Designing a minibinder for an ArsR/SmtB family transcription factor

How can one small protein complement a surface that mixes exposed hydrophobic side chains, serine hydroxyls and arginines? Covering nonpolar groups is favorable, but polar groups stripped of water need new partners. That is the problem posed by this target, a metalloregulator ArsR/SmtB family transcription factor from a Patescibacteria bacterium. All structures and binding effects here are computed estimates that only experiments could confirm.

Target sequence: MNDVQKLERQLKAMANERRLLIIKELKKKSNMSVSELADALGTSIFPMSQHLRILRAAEIVIYKRRGRHVTYRLLLPQQQPIKQIIAQL

Starting binder, 82 residues: QPPPPPLTKEDVEIILAEMREVASRGTPEQQRAYYDRHLAELHADPASLEYILSLLSEDEAEEFRRLIERFKEVAEQAAQQQ

In silico complex, binder last:
């Protein structure tokens, strides 16, 4: 995937209010589970999982498995312009 | 509202991993809350449940069924004690 294709995918993934709110939550508290994020945004784990998959495919978030515990965090560092967009949230 | 994209096997495996964590480390109250907030709607919809289970291996699907039933039982017991 070239830089222009990756940027397009990232911009499309961020062009959604719920996904911007997910990024904002992960700025405040890294390492959140899918249910913690769902609770924070007032939704359930299945719609949340779909949003997280879109953000993960765009390389904006990653998950880590630590034993039996799976948590999400922002994929850092990001290049411009994504870095500045995230900073402004 | 456009429909959300379909779930993948990886999405459901991440959910199953969280179910295992809650089942193993959660108090009965935490297990009840998890069921009520996140699983009860799915459990009441057999078509959606079977779709979710179809994304998993046979062993994983059996485990998912066992866990969601256990969470329901915990939630029902807590309601009867109130």

Each variant adds a mutation to the incumbent, the best design so far, and is compared with it.

1. Q: Binder E18, in helix 1, hydrogen-bonds to target S33 and S35, including the S35 backbone, and rests against S35. What does E18F do?

A: It is predicted to impair binding severely, and the starting design stays. No reliable placement of the binder emerges, so new contacts cannot be read. Presumably a bulky ring with no hydrogen-bonding groups suits this polar spot poorly.

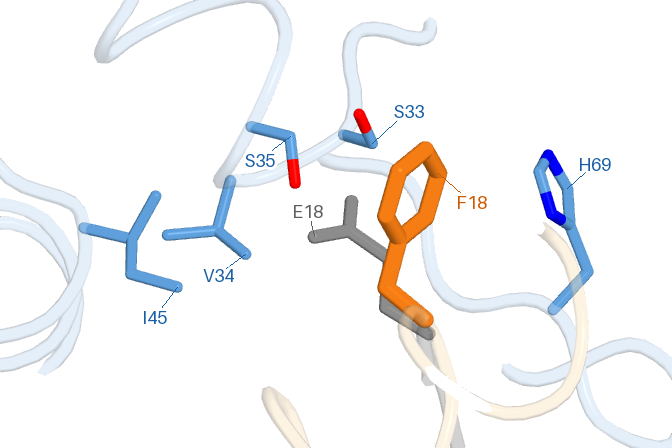
E18F is shown with target S33, V34, S35, I45 and H69; in close-ups the old side chain is gray, the new one orange and the target's residues blue. The close-ups each come from a single predicted structure, whose polar contacts are dashed; the text counts only contacts that most of the models share.

2. Q: How does E18V, a smaller hydrophobic replacement for the same serine-bonding glutamate, fare?

A: It is far inferior by the score and is dropped. Valine only grazes target V34 and S35, and binder D11 loses its salt bridge to target R56. Since both a large and a small nonpolar residue do badly, the lost hydrogen bonds are the likely common cause.

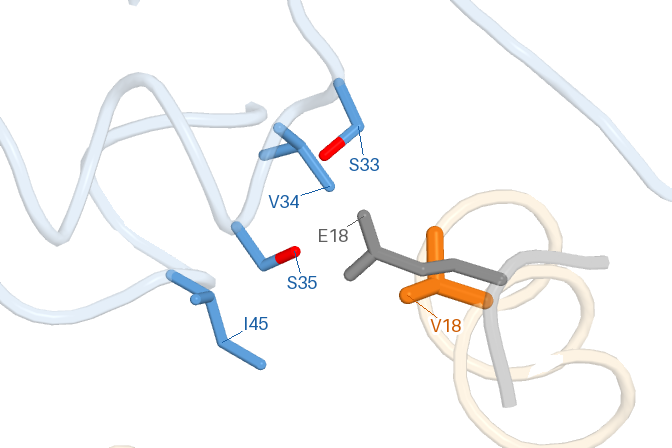
E18V is shown with target S33, V34, S35 and I45.

3. Q: Binder P6, in the N-terminal loop, makes a backbone hydrogen bond to target R53. What follows from P6S?

A: The mutation is predicted to be harmless but brings no gain, so it is not kept. Serine makes the same backbone bond, which evidently does not require the proline ring.

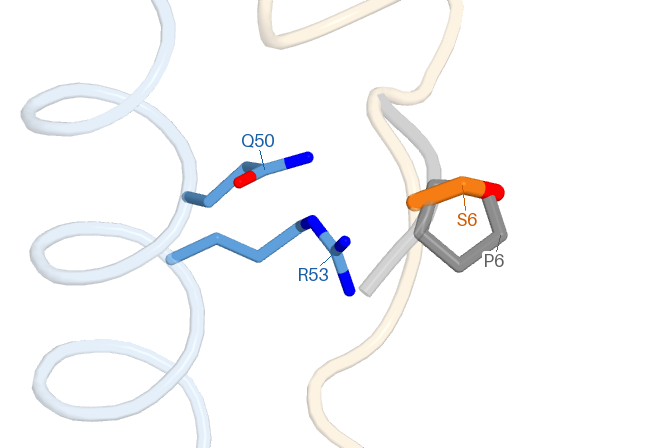
P6S is shown with target Q50 and R53.

4. Q: What if P6W puts a large aromatic residue at that backbone contact with target R53?

A: The score is about level, and the incumbent stands. The backbone bond persists and the indole finds no target partner, which suggests that this side chain contributes little to the interface.

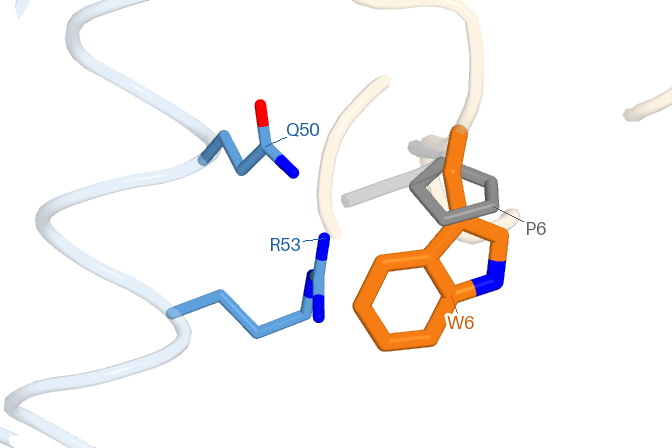
P6W is shown with target Q50 and R53.

5. Q: Binder L7, in the same loop, lies against target S49 and Q50. How does L7H compare?

A: The predicted effect is neutral, and leucine stays. Histidine touches target F46 and Q50 and hydrogen-bonds to S49 and the F46 backbone, while binder I14 and L39 lose contact with target Y72 and F46, respectively. The new bonds may only repay those losses and the cost of shedding water.

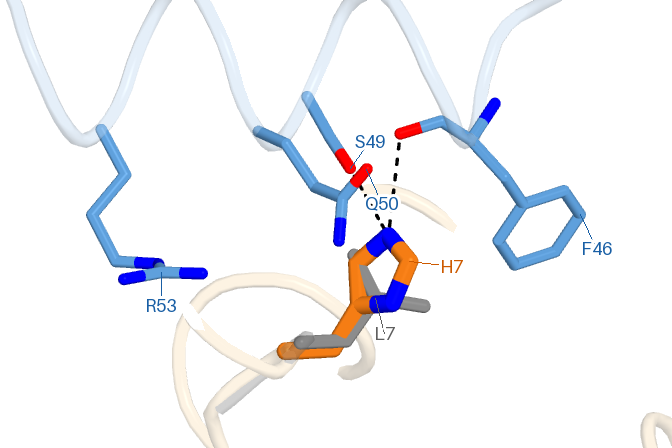
L7H is shown with target F46, S49, Q50 and R53.

6. Q: Binder E18 reaches target S33 and S35 with its carboxylate. What happens when E18D shortens it by one methylene?

A: The variant outperforms the starting design in silico and becomes the incumbent. Aspartate bonds to both serines and now touches target V34, though the bond to the S35 backbone goes. Elsewhere, binder L7 gains target F46, while some contacts lapse, including the salt bridge from binder D11 to target R56. Plausibly, the shorter side chain supplies the bonds that phenylalanine and valine cannot, with less flexibility to give up than glutamate.

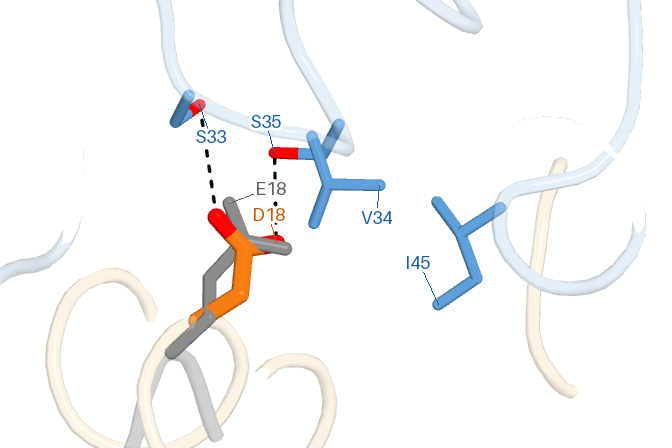
E18D is shown with target S33, V34, S35 and I45.

7. Q: Binder E21, further along helix 1, leans on target H69. What does the charge reversal E21R do?

A: It performs about as well as the incumbent and is not adopted. Arginine keeps the H69 contact and adds hydrogen bonds to target S33 and S35. Binder D18 already serves those serines, so another partner may add little.

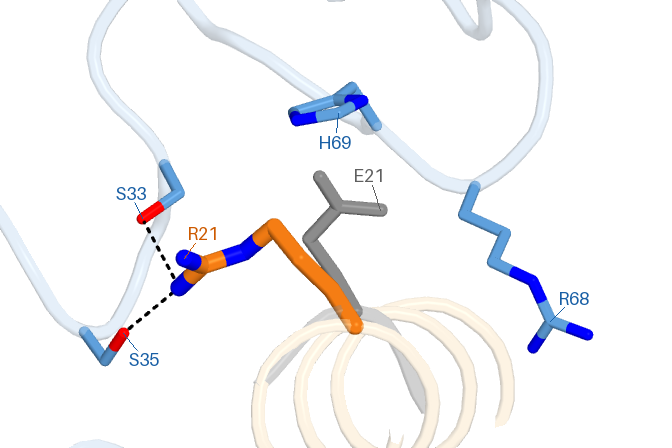
E21R is shown with target S33, S35, R68 and H69.

8. Q: Binder E10, early in helix 1, forms a salt bridge with target R56 and a hydrogen bond with target Y63. What is the effect of E10L?

A: No real change in binding is predicted, and glutamate remains. Leucine gives up both polar interactions and settles against Y63. Nonpolar contact might compensate, or the original interactions may be worth little.

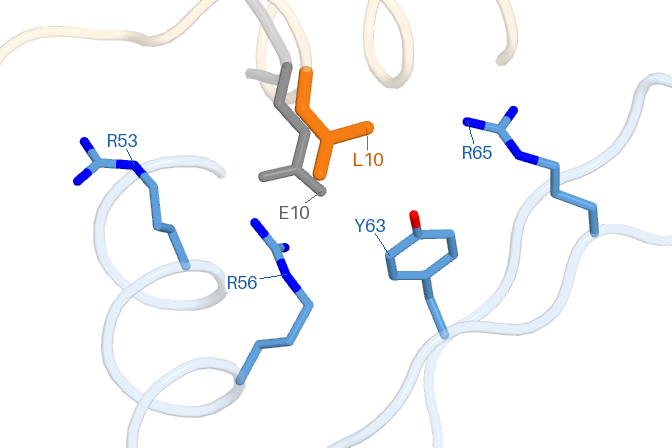
E10L is shown with target R53, R56, Y63 and R65.

9. Q: And E10Q, which keeps the shape of that partner of target R56 and Y63 but removes its charge?

A: This too is predicted to be harmless, and it is not retained. Glutamine merely brushes target R53 and R56, while neighboring contacts rearrange. Together with the leucine result, this suggests that the salt bridge is dispensable, as ion pairs competing with water often are.

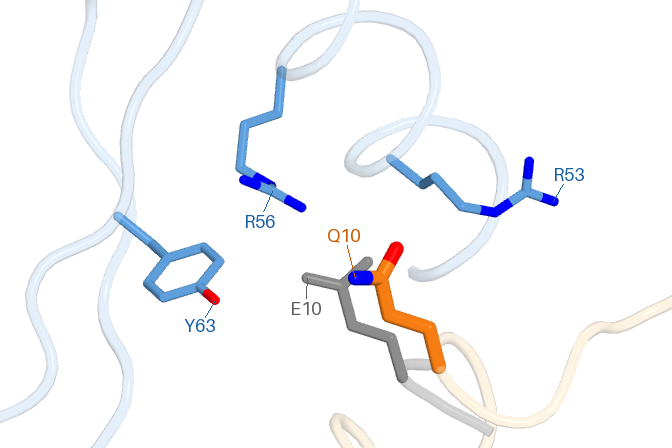
E10Q is shown with target R53, R56 and Y63.

10. Q: Binder I15, in helix 1, sits against target I45, F46 and S49. How does I15R fare?

A: It is predicted to be harmful, so isoleucine stays. Arginine still meets I45 and F46 but not S49. Binder L42 loses target F46 and binder I14 loses target Y63, although other contacts form. A charged group is probably a poor match for this hydrophobic patch.

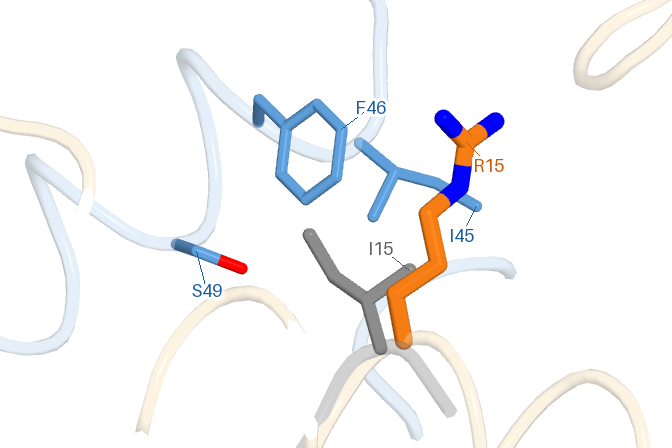
I15R is shown with target I45, F46 and S49.

11. Q: Binder I14, in helix 1, contacts the strand residues Y63 and Y72 of the target. What comes of I14A?

A: The variant underperforms in silico and is set aside. Alanine touches target V70 but neither tyrosine, and binder I15 loses target F46. A methyl group seems too small to cover this aromatic surface.

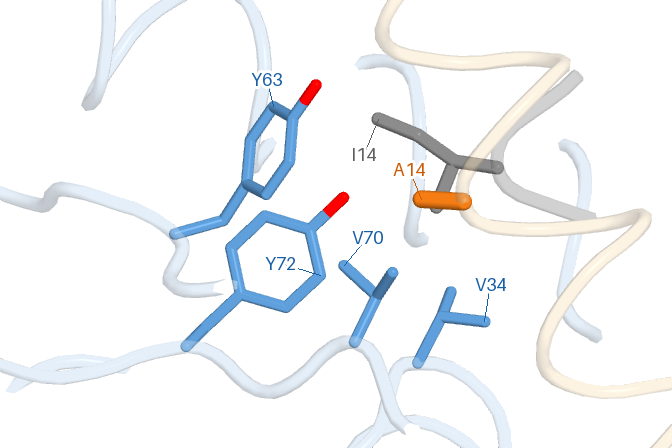
I14A is shown with target V34, Y63, V70 and Y72.

12. Q: In the incumbent, binder L7 touches target F46 and Q50. What does its isomer do, in L7I?

A: The two are about equal by the score, and leucine is kept. Isoleucine holds F46 and lets go of Q50. As with histidine, the position appears tolerant, perhaps because each of these residues can reach F46.

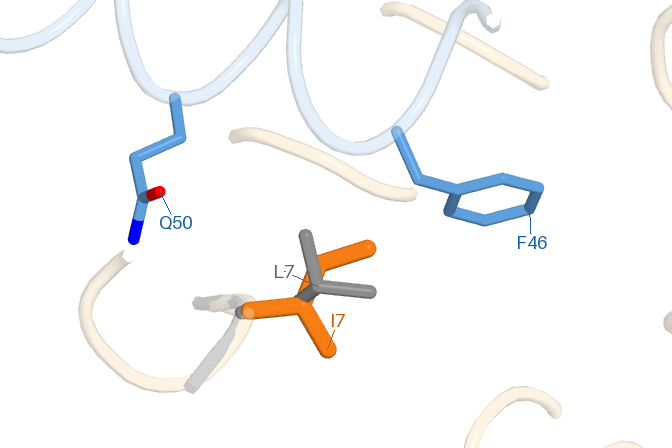
L7I is shown with target F46 and Q50.

13. Q: What if I14Y places an aromatic ring where binder I14 meets target Y63 and Y72?

A: The predicted effect is strongly negative, and the incumbent is unchanged. Tyrosine contacts target R56, Y63 and V70 and hydrogen-bonds to Y63, but Y72 is lost. Binder T8 also loses target R53, and binder E10 its bond to Y63. The ring may be too large for the helix to sit properly; with alanine also inferior, the site seems to favor an intermediate size.

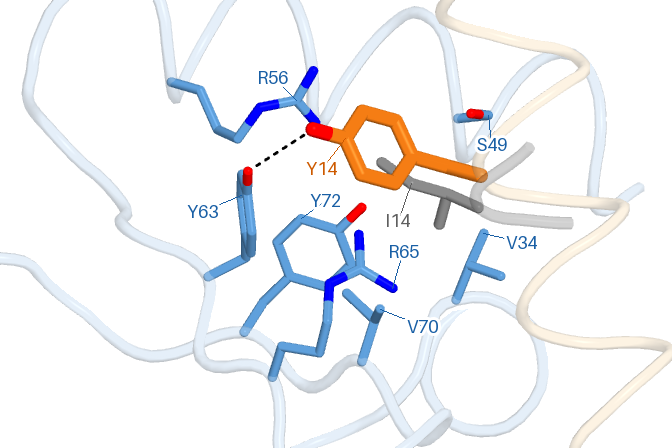
I14Y is shown with target V34, S49, R56, Y63, R65, V70 and Y72.

14. Q: Binder E21 rests on target H69. How does the shorter, uncharged side chain of E21N compare?

A: Predicted binding is essentially unchanged, so the mutation is not carried forward. Asparagine touches target R68 and H69 and hydrogen-bonds to H69. Acidic, basic and neutral residues perform alike here, probably because the position is at the interface's watery edge.

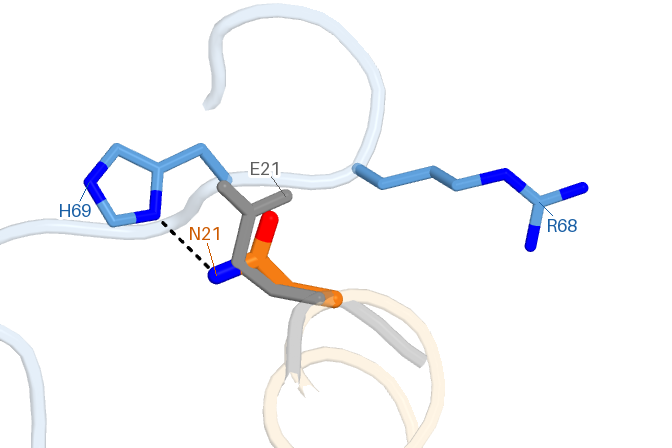
E21N is shown with target R68 and H69.

15. Q: Binder E63, in helix 4, forms a salt bridge with target R68. What does E63L do?

A: It is predicted to be harmless, with no advantage to justify keeping it. Leucine makes no lasting contact with the target, so this ion pair apparently contributes little.

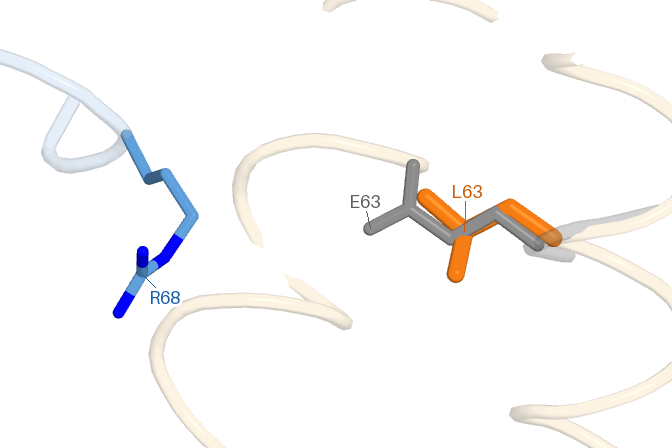
E63L is shown with target R68.

16. Q: In the incumbent, binder P6 only skims target Q50 and R53. What happens with P6G?

A: The mutation is predicted to improve binding, and E18D/P6G becomes the incumbent. Glycine makes a backbone hydrogen bond to Q50. Binder P3 gains target F46, and binder P4 gains target F46 and P47, while binder E10 loses its bond to target Y63. Glycine's unusual backbone freedom may let the proline-rich loop settle onto the target. Serine and tryptophan lack that freedom and gave no gain, though they were tested before E18D.

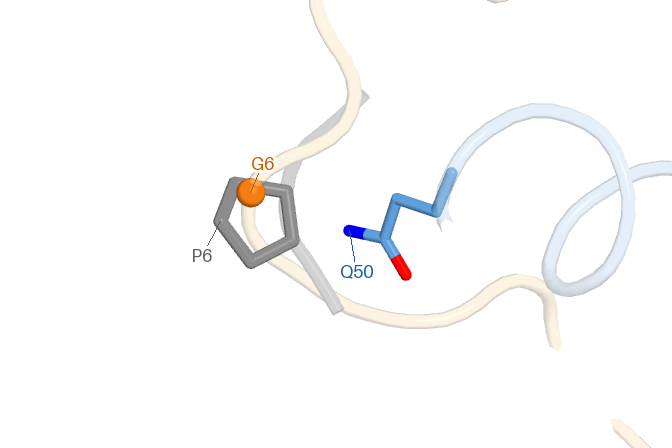
P6G is shown with target Q50.

17. Q: Binder E21 still lies against target H69. What does E21N do in this new background?

A: The predicted effect is again neutral, and glutamate stays. Asparagine touches target R68 and H69 and bonds to H69 as before. Binder R20 now approaches the like-charged target R65, which could offset a gain, though the earlier tie needed no such explanation.

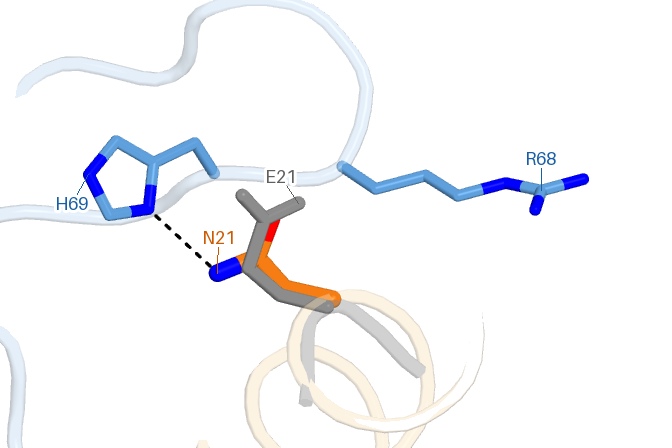
E21N is shown with target R68 and H69.

The best design overall is P6G/E18D. It is far superior to the starting design by the score, and its interface is predicted with confidence.

Final binder: QPPPPGLTKEDVEIILADMREVASRGTPEQQRAYYDRHLAELHADPASLEYILSLLSEDEAEEFRRLIERFKEVAEQAAQQQ

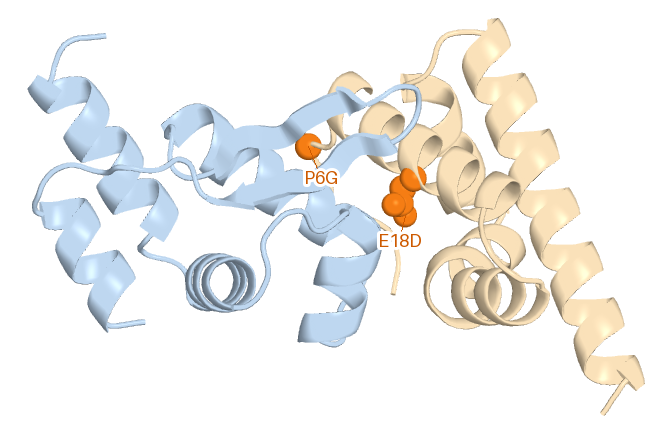
The final complex is shown with the target in pale blue, the binder in pale orange and the side chains that differ from the start as orange spheres.

What does this target want from a binder? The predictions place the main demands on helix 1. At binder position 18 they favor a carboxylate, preferably aspartate, facing target S33 and S35. At position 14 they favor a medium-sized hydrophobic residue such as isoleucine, which in the final model meets target V34, Y63 and V70. At position 15 they favor keeping isoleucine against target I45 and F46. In the loop, glycine is favored at position 6, where its backbone bonds to target Q50 and binder P3, P4 and L7 gather around target F46.

Binder D11 pairs with target R53, binder R37 and H38 engage target D39, and binder L42 and I52 help cover target F46, but none of these was tested by mutation. Binder positions 7, 10, 21 and 63 tolerate the replacements tried, and extra hydrogen bonds at 7 or 21 bring no predicted gain. The predictions argue against nonpolar residues at 18, a very small or bulky aromatic residue at 14, and a positive charge at 15.